Q: The target is a bacterial polymerase beta nucleotidyltransferase domain-containing protein.

Target sequence: MEQLKNIAKKYGITLIYLFGSQAKNGVAYLYDRSYRVKKRSDLDIGVVFKNFPINAKEKIKIYEELYTDLALLFDPFEIDLIFLQEINPLLQLEAIKGFAIYVEDEIFQEDYEELVMKKAEDLRFKKREFDKEVLEARKDGYFEIEL

Starting minibinder: GMTKFERRAKMLRLLSEMAEIVVDDPGDPDWLDRAIELAKELEKLVGSPALKKAVKKISDALDKVEANGGEITEEGIEELLQALEEFVPVLAFE

Structure prediction before any mutation:
């Protein structure tokens, strides 16, 4: 727990989520380091930065160092590290459904999660409407057969 | 052999070294040969089609610099750094 807080502060991270099929095991391991891990899949770790690193060299260096720090903290888990701010909202939604293992600011967490849920719902709606249009177009033969 | 952690850590170190060389050491007369060597080492570690495509973008960017006589432009730096940066999310979702 203290190691996780120190890592978050080192990199300016405001939120850390564990998600995916190993998330509960990851949480249990944080509270009991004697917990024996049976590997089936990777532990998904999502992070949100207070100030997202937009400089490419800096982002790559942060990813390398943070990956190493988290991999050591969660050893023997194999981890996947995801910068949540650079992925689509549907994938971010999967992270917020997991466990928030580090929260710097609860108000920020609430605002972030609300925004993700709204963006994910908007994206899902647009995808459904696009799929309906493609299906109707194929049924009628107007868009693909003539070209 | 090499564990998944050791393989991923090595891939990320190679990326970081290439990014540092391009930004910090472009005046080093050996910089391009060093970057190409790092890219070849990275290529040996990638196994998936998505990662192989991501490495190819890095190699292609380096080939353009080599074709330009080893002199890198601001556009060449940006293209190379973008290719390096794009590798990271591909690795994360593998």
């Amino acid at each position: 727990m203290e190691q996780l807080k120190n890592i978050a502060k080192k990199y300016g991270i405001t939120l850390i989520y564990l998600f995916g099929s190993q998330a509960k095991n990851g949480v249990a391991y944080l509270y009991d380091r004697s917990y024996r891990v049976k590997k089936r899949s990777d532990l998904d770790i999502g992070v949100v930065f207070k100030n997202f690193p937009i400089n490419a060299k800096e982002k790559i260096k942060i990813y390398e160092e943070l990956y190493t720090d988290l991999a050591l903290l969660f050893d023997p888990f194999e981890i996947d590290l995801i910068f949540l701010q650079e992925i689509n909202p549907l994938l971010q939604l999967e992270a917020i459904k997991g466990f928030a293992i580090y929260v710097e600011d609860e108000i920020f967490q609430e605002d972030y999660e609300e925004l993700v849920m709204k963006k994910a719902e908007d994206l899902r709606f647009k995808k459904r409407e696009f799929d309906k249009e493609v299906l109707e177009a194929r049924k009628d033969g107007y868009f693909e057969i003539e070209l | 052999g090499m564990t998944k952690f050791e393989r991923r850590a090595k891939m990320l170190r190679l990326l970081s070294e290439m990014a540092e060389i391009v930004v910090d050491d472009p005046g080093d007369p050996d910089w391009l040969d060093r970057a190409i060597e790092l890219a070849k080492e990275l290529e040996k570690l990638v196994g998936s089609p998505a990662l192989k495509k991501a490495v190819k973008k890095i190699s292609d960017a380096l080939d353009k610099v080599e074709a330009n006589g080893g002199e890198i432009t601001e556009e060449g730096i940006e293209e190379l750094l973008q290719a390096l940066e794009e590798f990271v999310p591909v690795l994360a979702f593998e």

A: All structures and binding effects here are computed rather than measured, so they may be mistaken.

Q: What's the likely effect of A9S/D25K in the binder?

A: Likely a gain in binding, and both substitutions are carried forward. On helix 1, A9 grazes the target's Y67, while S9 grazes both Y67 and T68. Binder position 25, in a loop, makes no lasting contact either way. Such faint contacts don't explain the gain or show which substitution matters.

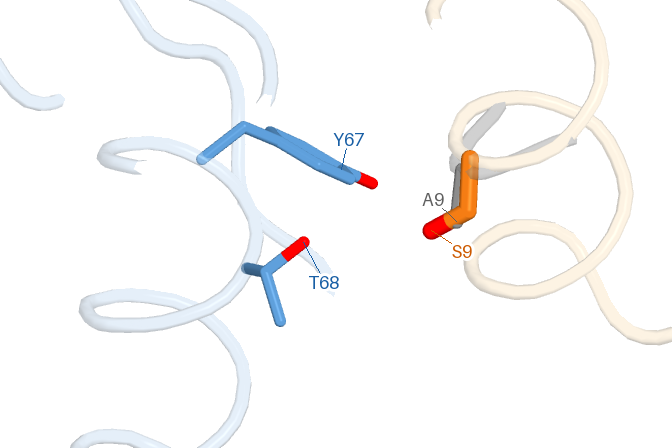
A9S beside target Y67 and T68, with the old side chain in gray, the new one in orange and target residues in blue. The close-ups each come from a single predicted structure, whose polar contacts are dashed; the text counts only contacts that most of the models share.

Q: What does L81R/L84I/V88L do to the strength of the complex?

A: It is predicted to weaken it greatly, so the variant is dropped. On binder helix 4, positions 81 and 84 still only brush target A56 and I60, respectively. V88 rests against target Y63, and the longer leucine also reaches K59 and I60. Meanwhile, binder R8 and S16 lose their hydrogen bonds to the target's I79 backbone and E64. Extra bulk on helix 4 may displace helix 1, though no single substitution can be blamed.

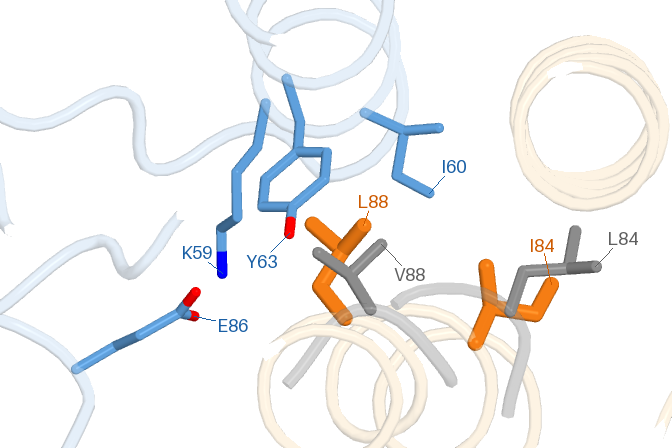
V88L and L84I with target K59, I60, Y63 and E86.

Q: Is the S16T variant a weaker or stronger partner for the target?

A: Stronger, by prediction, and it becomes the best design so far. Threonine keeps this helix 1 position's hydrogen bond to target E64 and adds packing against K61, probably through its extra methyl group. Nearby, binder R13 now lies against target E64 and forms a salt bridge with it.

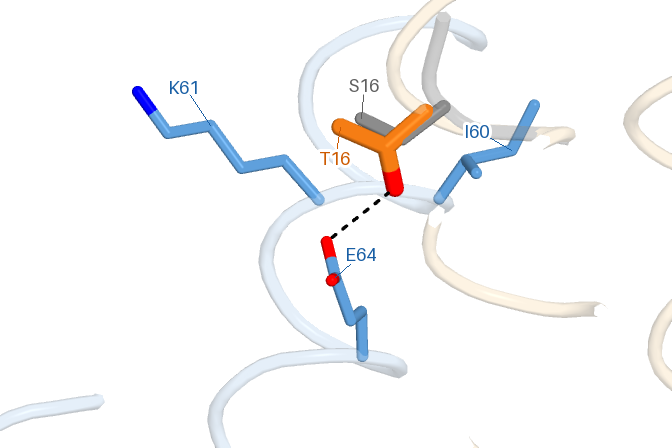
S16T with target I60, K61 and E64.

Q: Is E85L harmful or helpful to the complex?

A: Harmful, the prediction says, so E85 stays. This helix 4 glutamate sits against target A56 and K59 and pairs with the lysine's charge. Leucine keeps the packing and reaches target I60 too, but that apparently doesn't repay the lost salt bridge.

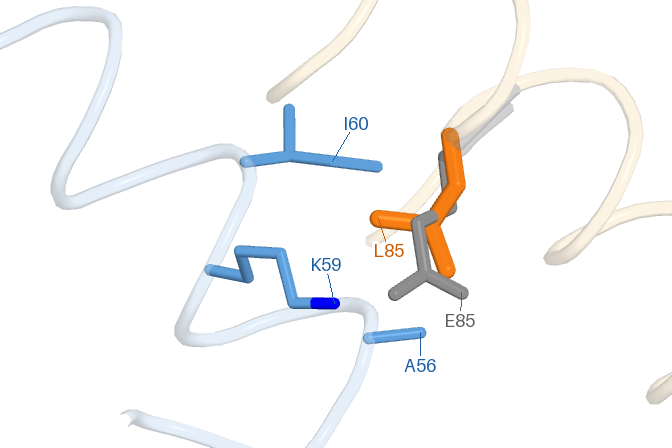
E85L with target A56, K59 and I60.

Q: What's the likely effect of L15M/L81F?

A: A large loss in predicted binding, and neither is kept. On helix 1, M15 skims target I60 just as leucine does. On helix 4, F81 presses against target A56, which L81 only brushes. The ring may be too bulky there, but the contacts show no clear cause, and the methionine could share the blame.

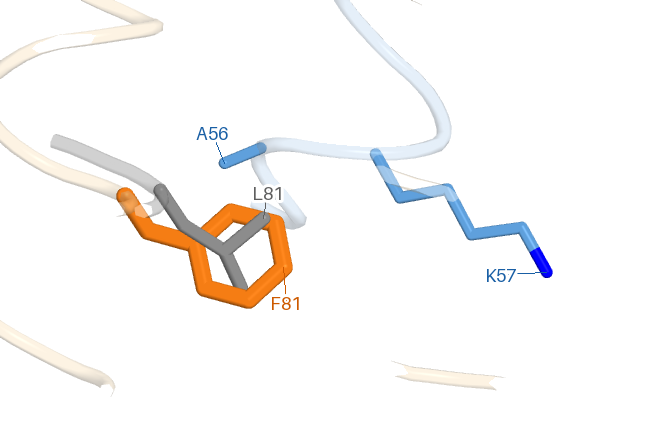
L81F with target A56 and K57.

Q: What does R8K/K53E/G76L do to the strength of the complex?

A: Nothing notable is predicted, so the best design so far stands. On helix 1, lysine does what R8 does: it lies along target Y67, hydrogen bonds to the I79 backbone and forms a salt bridge with D80. Binder positions 53 and 76, on helices 3 and 4, have no persistent target contact before or after. Binder F93 loses touch with target I87.

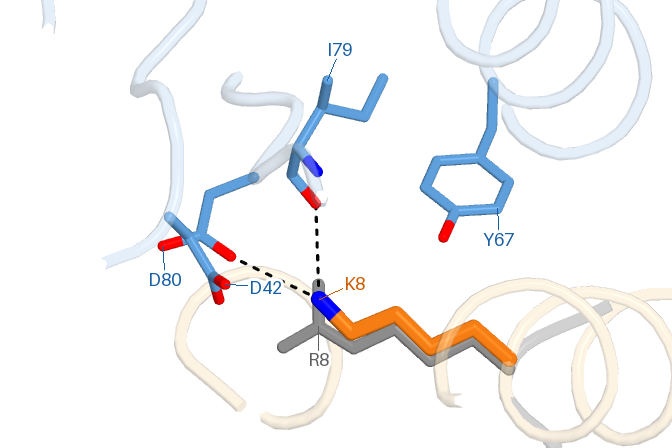
R8K with target D42, Y67, I79 and D80.

Q: Is the L12Y variant a weaker or stronger partner?

A: Much weaker, as modelled, and it is discarded. L12, on helix 1, nestles among target Y63, E64 and Y67. Tyrosine touches the same residues, and binder R8 even gains a salt bridge with target D42, so the contacts don't account for the loss. The site may fit leucine better than a large, rigid ring.

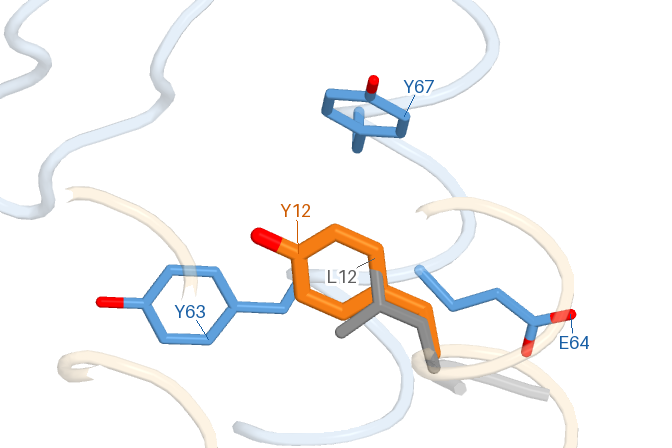
L12Y with target Y63, E64 and Y67.

Q: Is L12K harmful or helpful to the complex?

A: It is expected to be very harmful, so leucine remains. The binder adopts a different orientation, with K12 against target V134 instead of Y63, E64 and Y67. Burying a charge beside those tyrosines is plausibly too costly, even with a glutamate nearby.

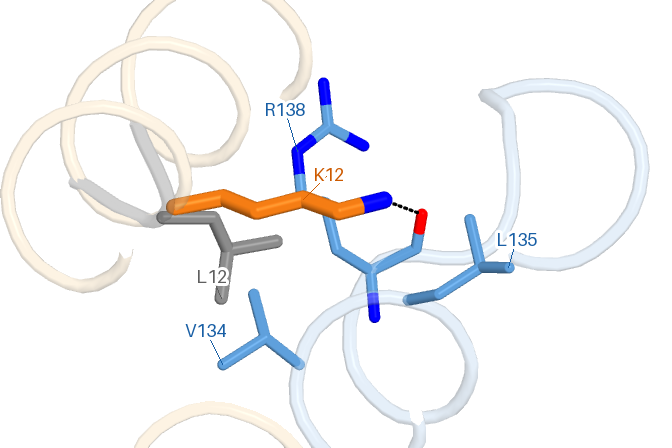
L12K with target V134, L135 and R138, the old binder overlaid on the new pose.

Q: What's the likely effect of L12Q/E85D/F93Y?

A: A steep fall in computed binding, and the variant is set aside. The binder cannot be placed reliably, so its new contacts are unknown. Glutamine makes position 12 polar, aspartate shortens the side chain that pairs with target K59, and tyrosine adds a hydroxyl to the helix 4 ring that meets target I82, I87 and L91. Any of these could contribute.

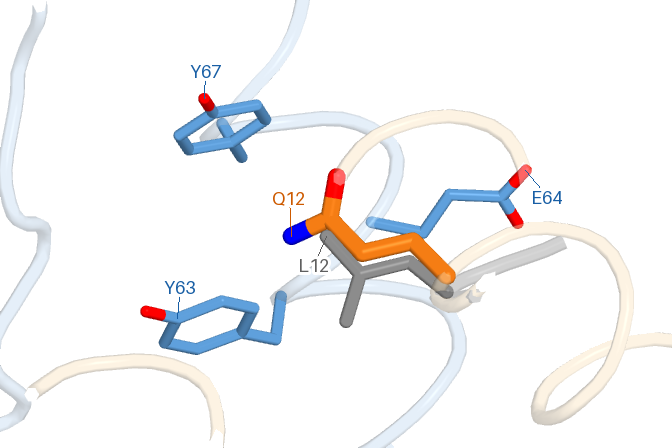
L12Q with target Y63, E64 and Y67, the variant overlaid on the earlier design's pose.

Q: What does D24Y do to the strength of the complex?

A: It weakens it sharply in the prediction, so D24 stays. This helix 1 aspartate forms a salt bridge with target K57, whereas tyrosine merely leans on that lysine. Opposite charges seem to be worth more here than packing.

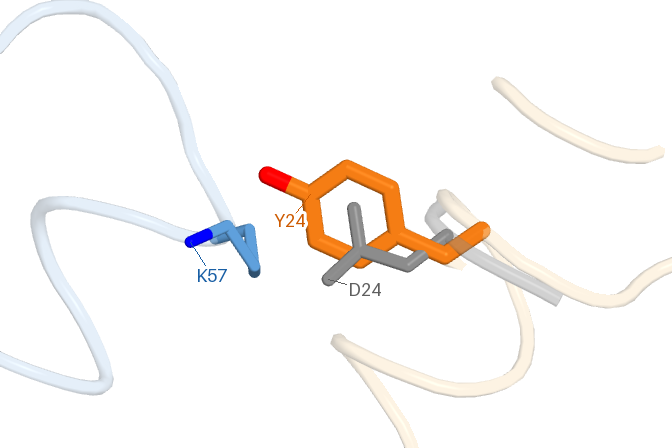
D24Y with target K57.

Q: Is the R8K/V55F/P89K variant a weaker or stronger partner?

A: Stronger, it appears from the modelling, and all three join the best design so far. K8 keeps the contact with target Y67 and the salt bridge with D80, but lacks the hydrogen bond to the I79 backbone. Binder position 55, on helix 3, still has no stable target contact. On helix 4, K89 settles against target E86, which proline hardly reaches.

Binder L81 also closes on target A56, and binder E85 and V88 on target I60, while binder F93 leaves target I87. Replacing a proline may let helix 4 sit better, but the substitutions come together and none can take the credit alone.

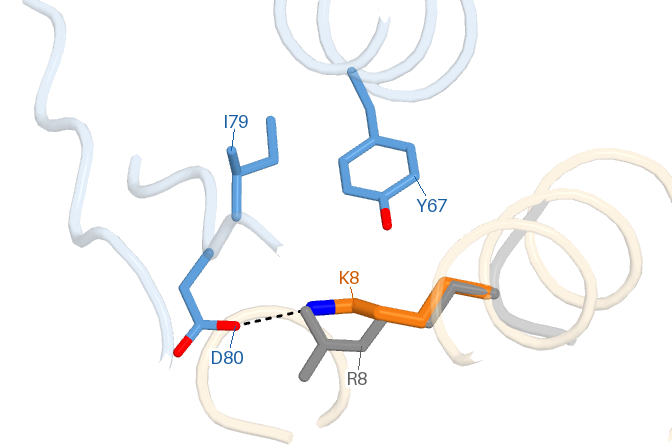
R8K with target Y67, I79 and D80.

Q: Is K4T/L12H harmful or helpful to the complex?

A: Harmful, by prediction, and neither is adopted. K4, on helix 1, touches target E78 and forms salt bridges with D42 and D80, while threonine holds no steady contact. The binder also docks differently, with H12 against target V134, A137 and R138, away from leucine's site. The lost charge, the more polar residue at 12, or both may be responsible.

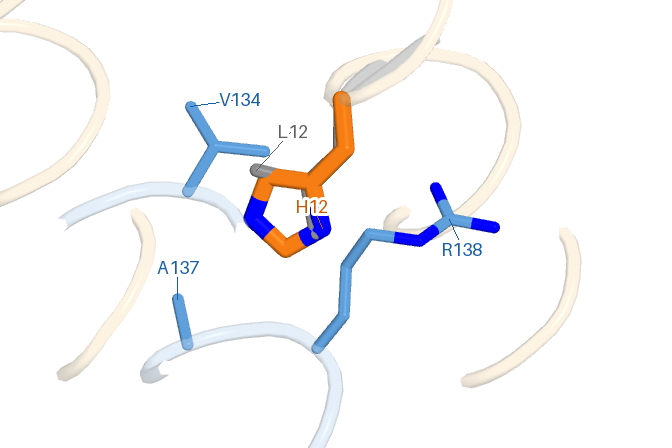
L12H with target V134, A137 and R138, the old binder overlaid on the new pose.

Q: What's the likely effect of S9R/L81Y?

A: A large predicted loss in binding, so the pair is dropped. Where S9 grazes target Y67, arginine hydrogen bonds to T68, and binder F5 loses its packing there. Y81 extends leucine's contact with target A56 to K57. Binder E20 gains a salt bridge with target K61, and binder L84 meets target I60. These mostly added contacts don't explain the loss, though every variant with a larger residue at binder position 81 has fared badly.

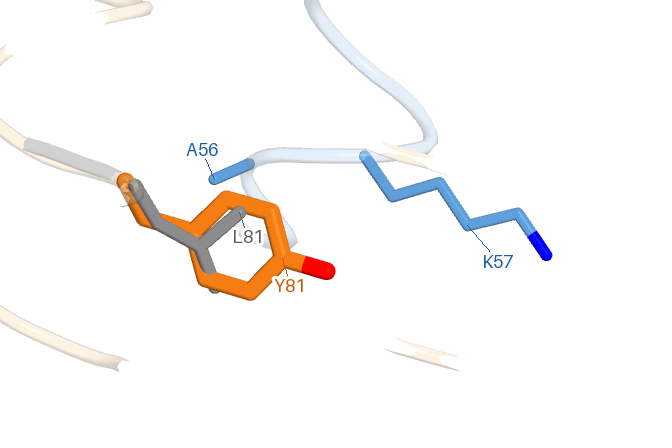
L81Y with target A56 and K57.

Q: What does L12A/A92K do to the strength of the complex?

A: It is computed to weaken it, and neither is kept. A12 still touches target Y63 and E64 but falls short of Y67. On helix 4, K92 retains alanine's contact with target Y63, reaches F83 and forms a salt bridge with E86. Binder E20 pairs with target K61, but binder L81 and E85 lose their packing against target A56 and I60, respectively. The lost nonpolar contact may outweigh the new charge pairs, although neither substitution is seen alone.

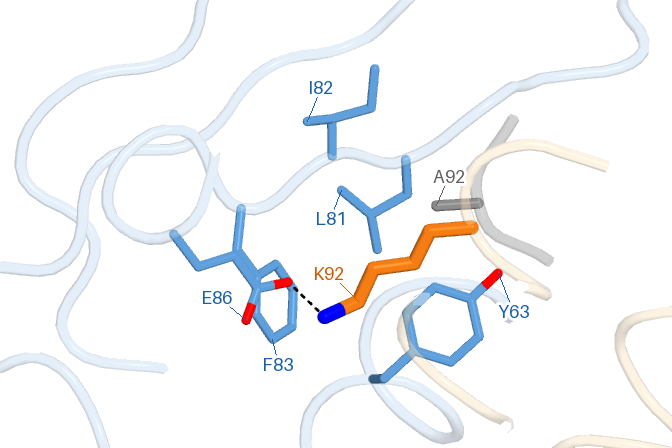
A92K with the target's Y63, L81, I82, F83 and E86.

Q: Is the A19S/K89A variant a weaker or stronger partner?

A: Apparently neither in the prediction, so the best design so far is unchanged. On helix 1, S19 rests on target K57 as alanine does. A89 gives up the contact with target E86, while binder E20 pairs with target K61 and binder F93 regains target I87 and L91. These shifts may cancel out, and lysine itself seems dispensable at 89.

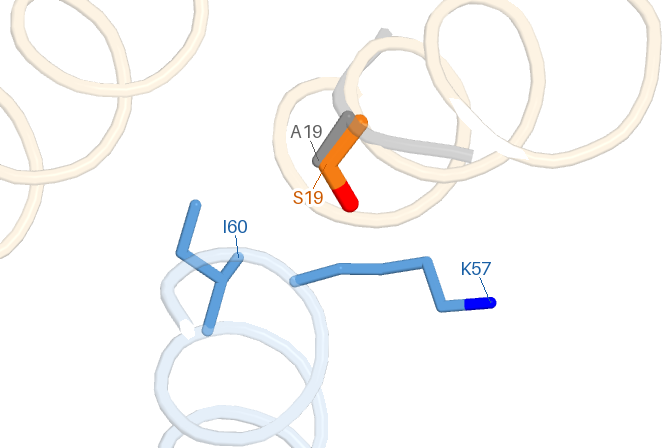
A19S with target K57 and I60.

Q: Which design is best overall?

A: The one carrying R8K/A9S/S16T/D25K/V55F/P89K. It is predicted to bind far better than the starting design, and its interface is modelled with confidence.

Its sequence: GMTKFERKSKMLRLLTEMAEIVVDKPGDPDWLDRAIELAKELEKLVGSPALKKAFKKISDALDKVEANGGEITEEGIEELLQALEEFVKVLAFE

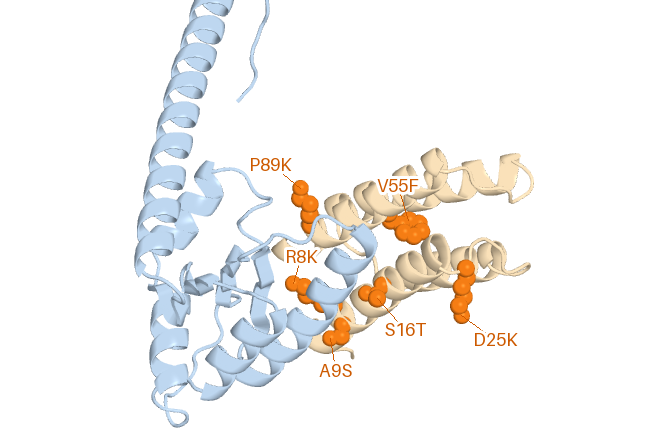
The whole final complex, with the target in pale blue, the binder in pale orange and side chains that differ from the start as orange spheres.

Q: What does this target want from a binder?

A: The predictions favor a helix 1 with a nonpolar middle and charges that complement the target's at either end. Binder K4 and a lysine or arginine at 8 face the target's acidic D42 and D80, while binder D24 pairs with target K57. Between them, binder F5 and especially L12 cover the surface around target Y67. Threonine is preferred to serine at 16, where it joins binder R13 in holding target E64.

On helix 4, they favor glutamate at 85 for target K59, with nonpolar L81, V88, A92 and F93 against the target's A56, I60, Y63 and I82. They argue against lysine or tyrosine at 12, where no replacement for leucine appears in an improved variant, and against trading the salt bridges at 24 or 85 for packing. Larger side chains at 81 and 88 also look best avoided, though that evidence comes only from combined substitutions.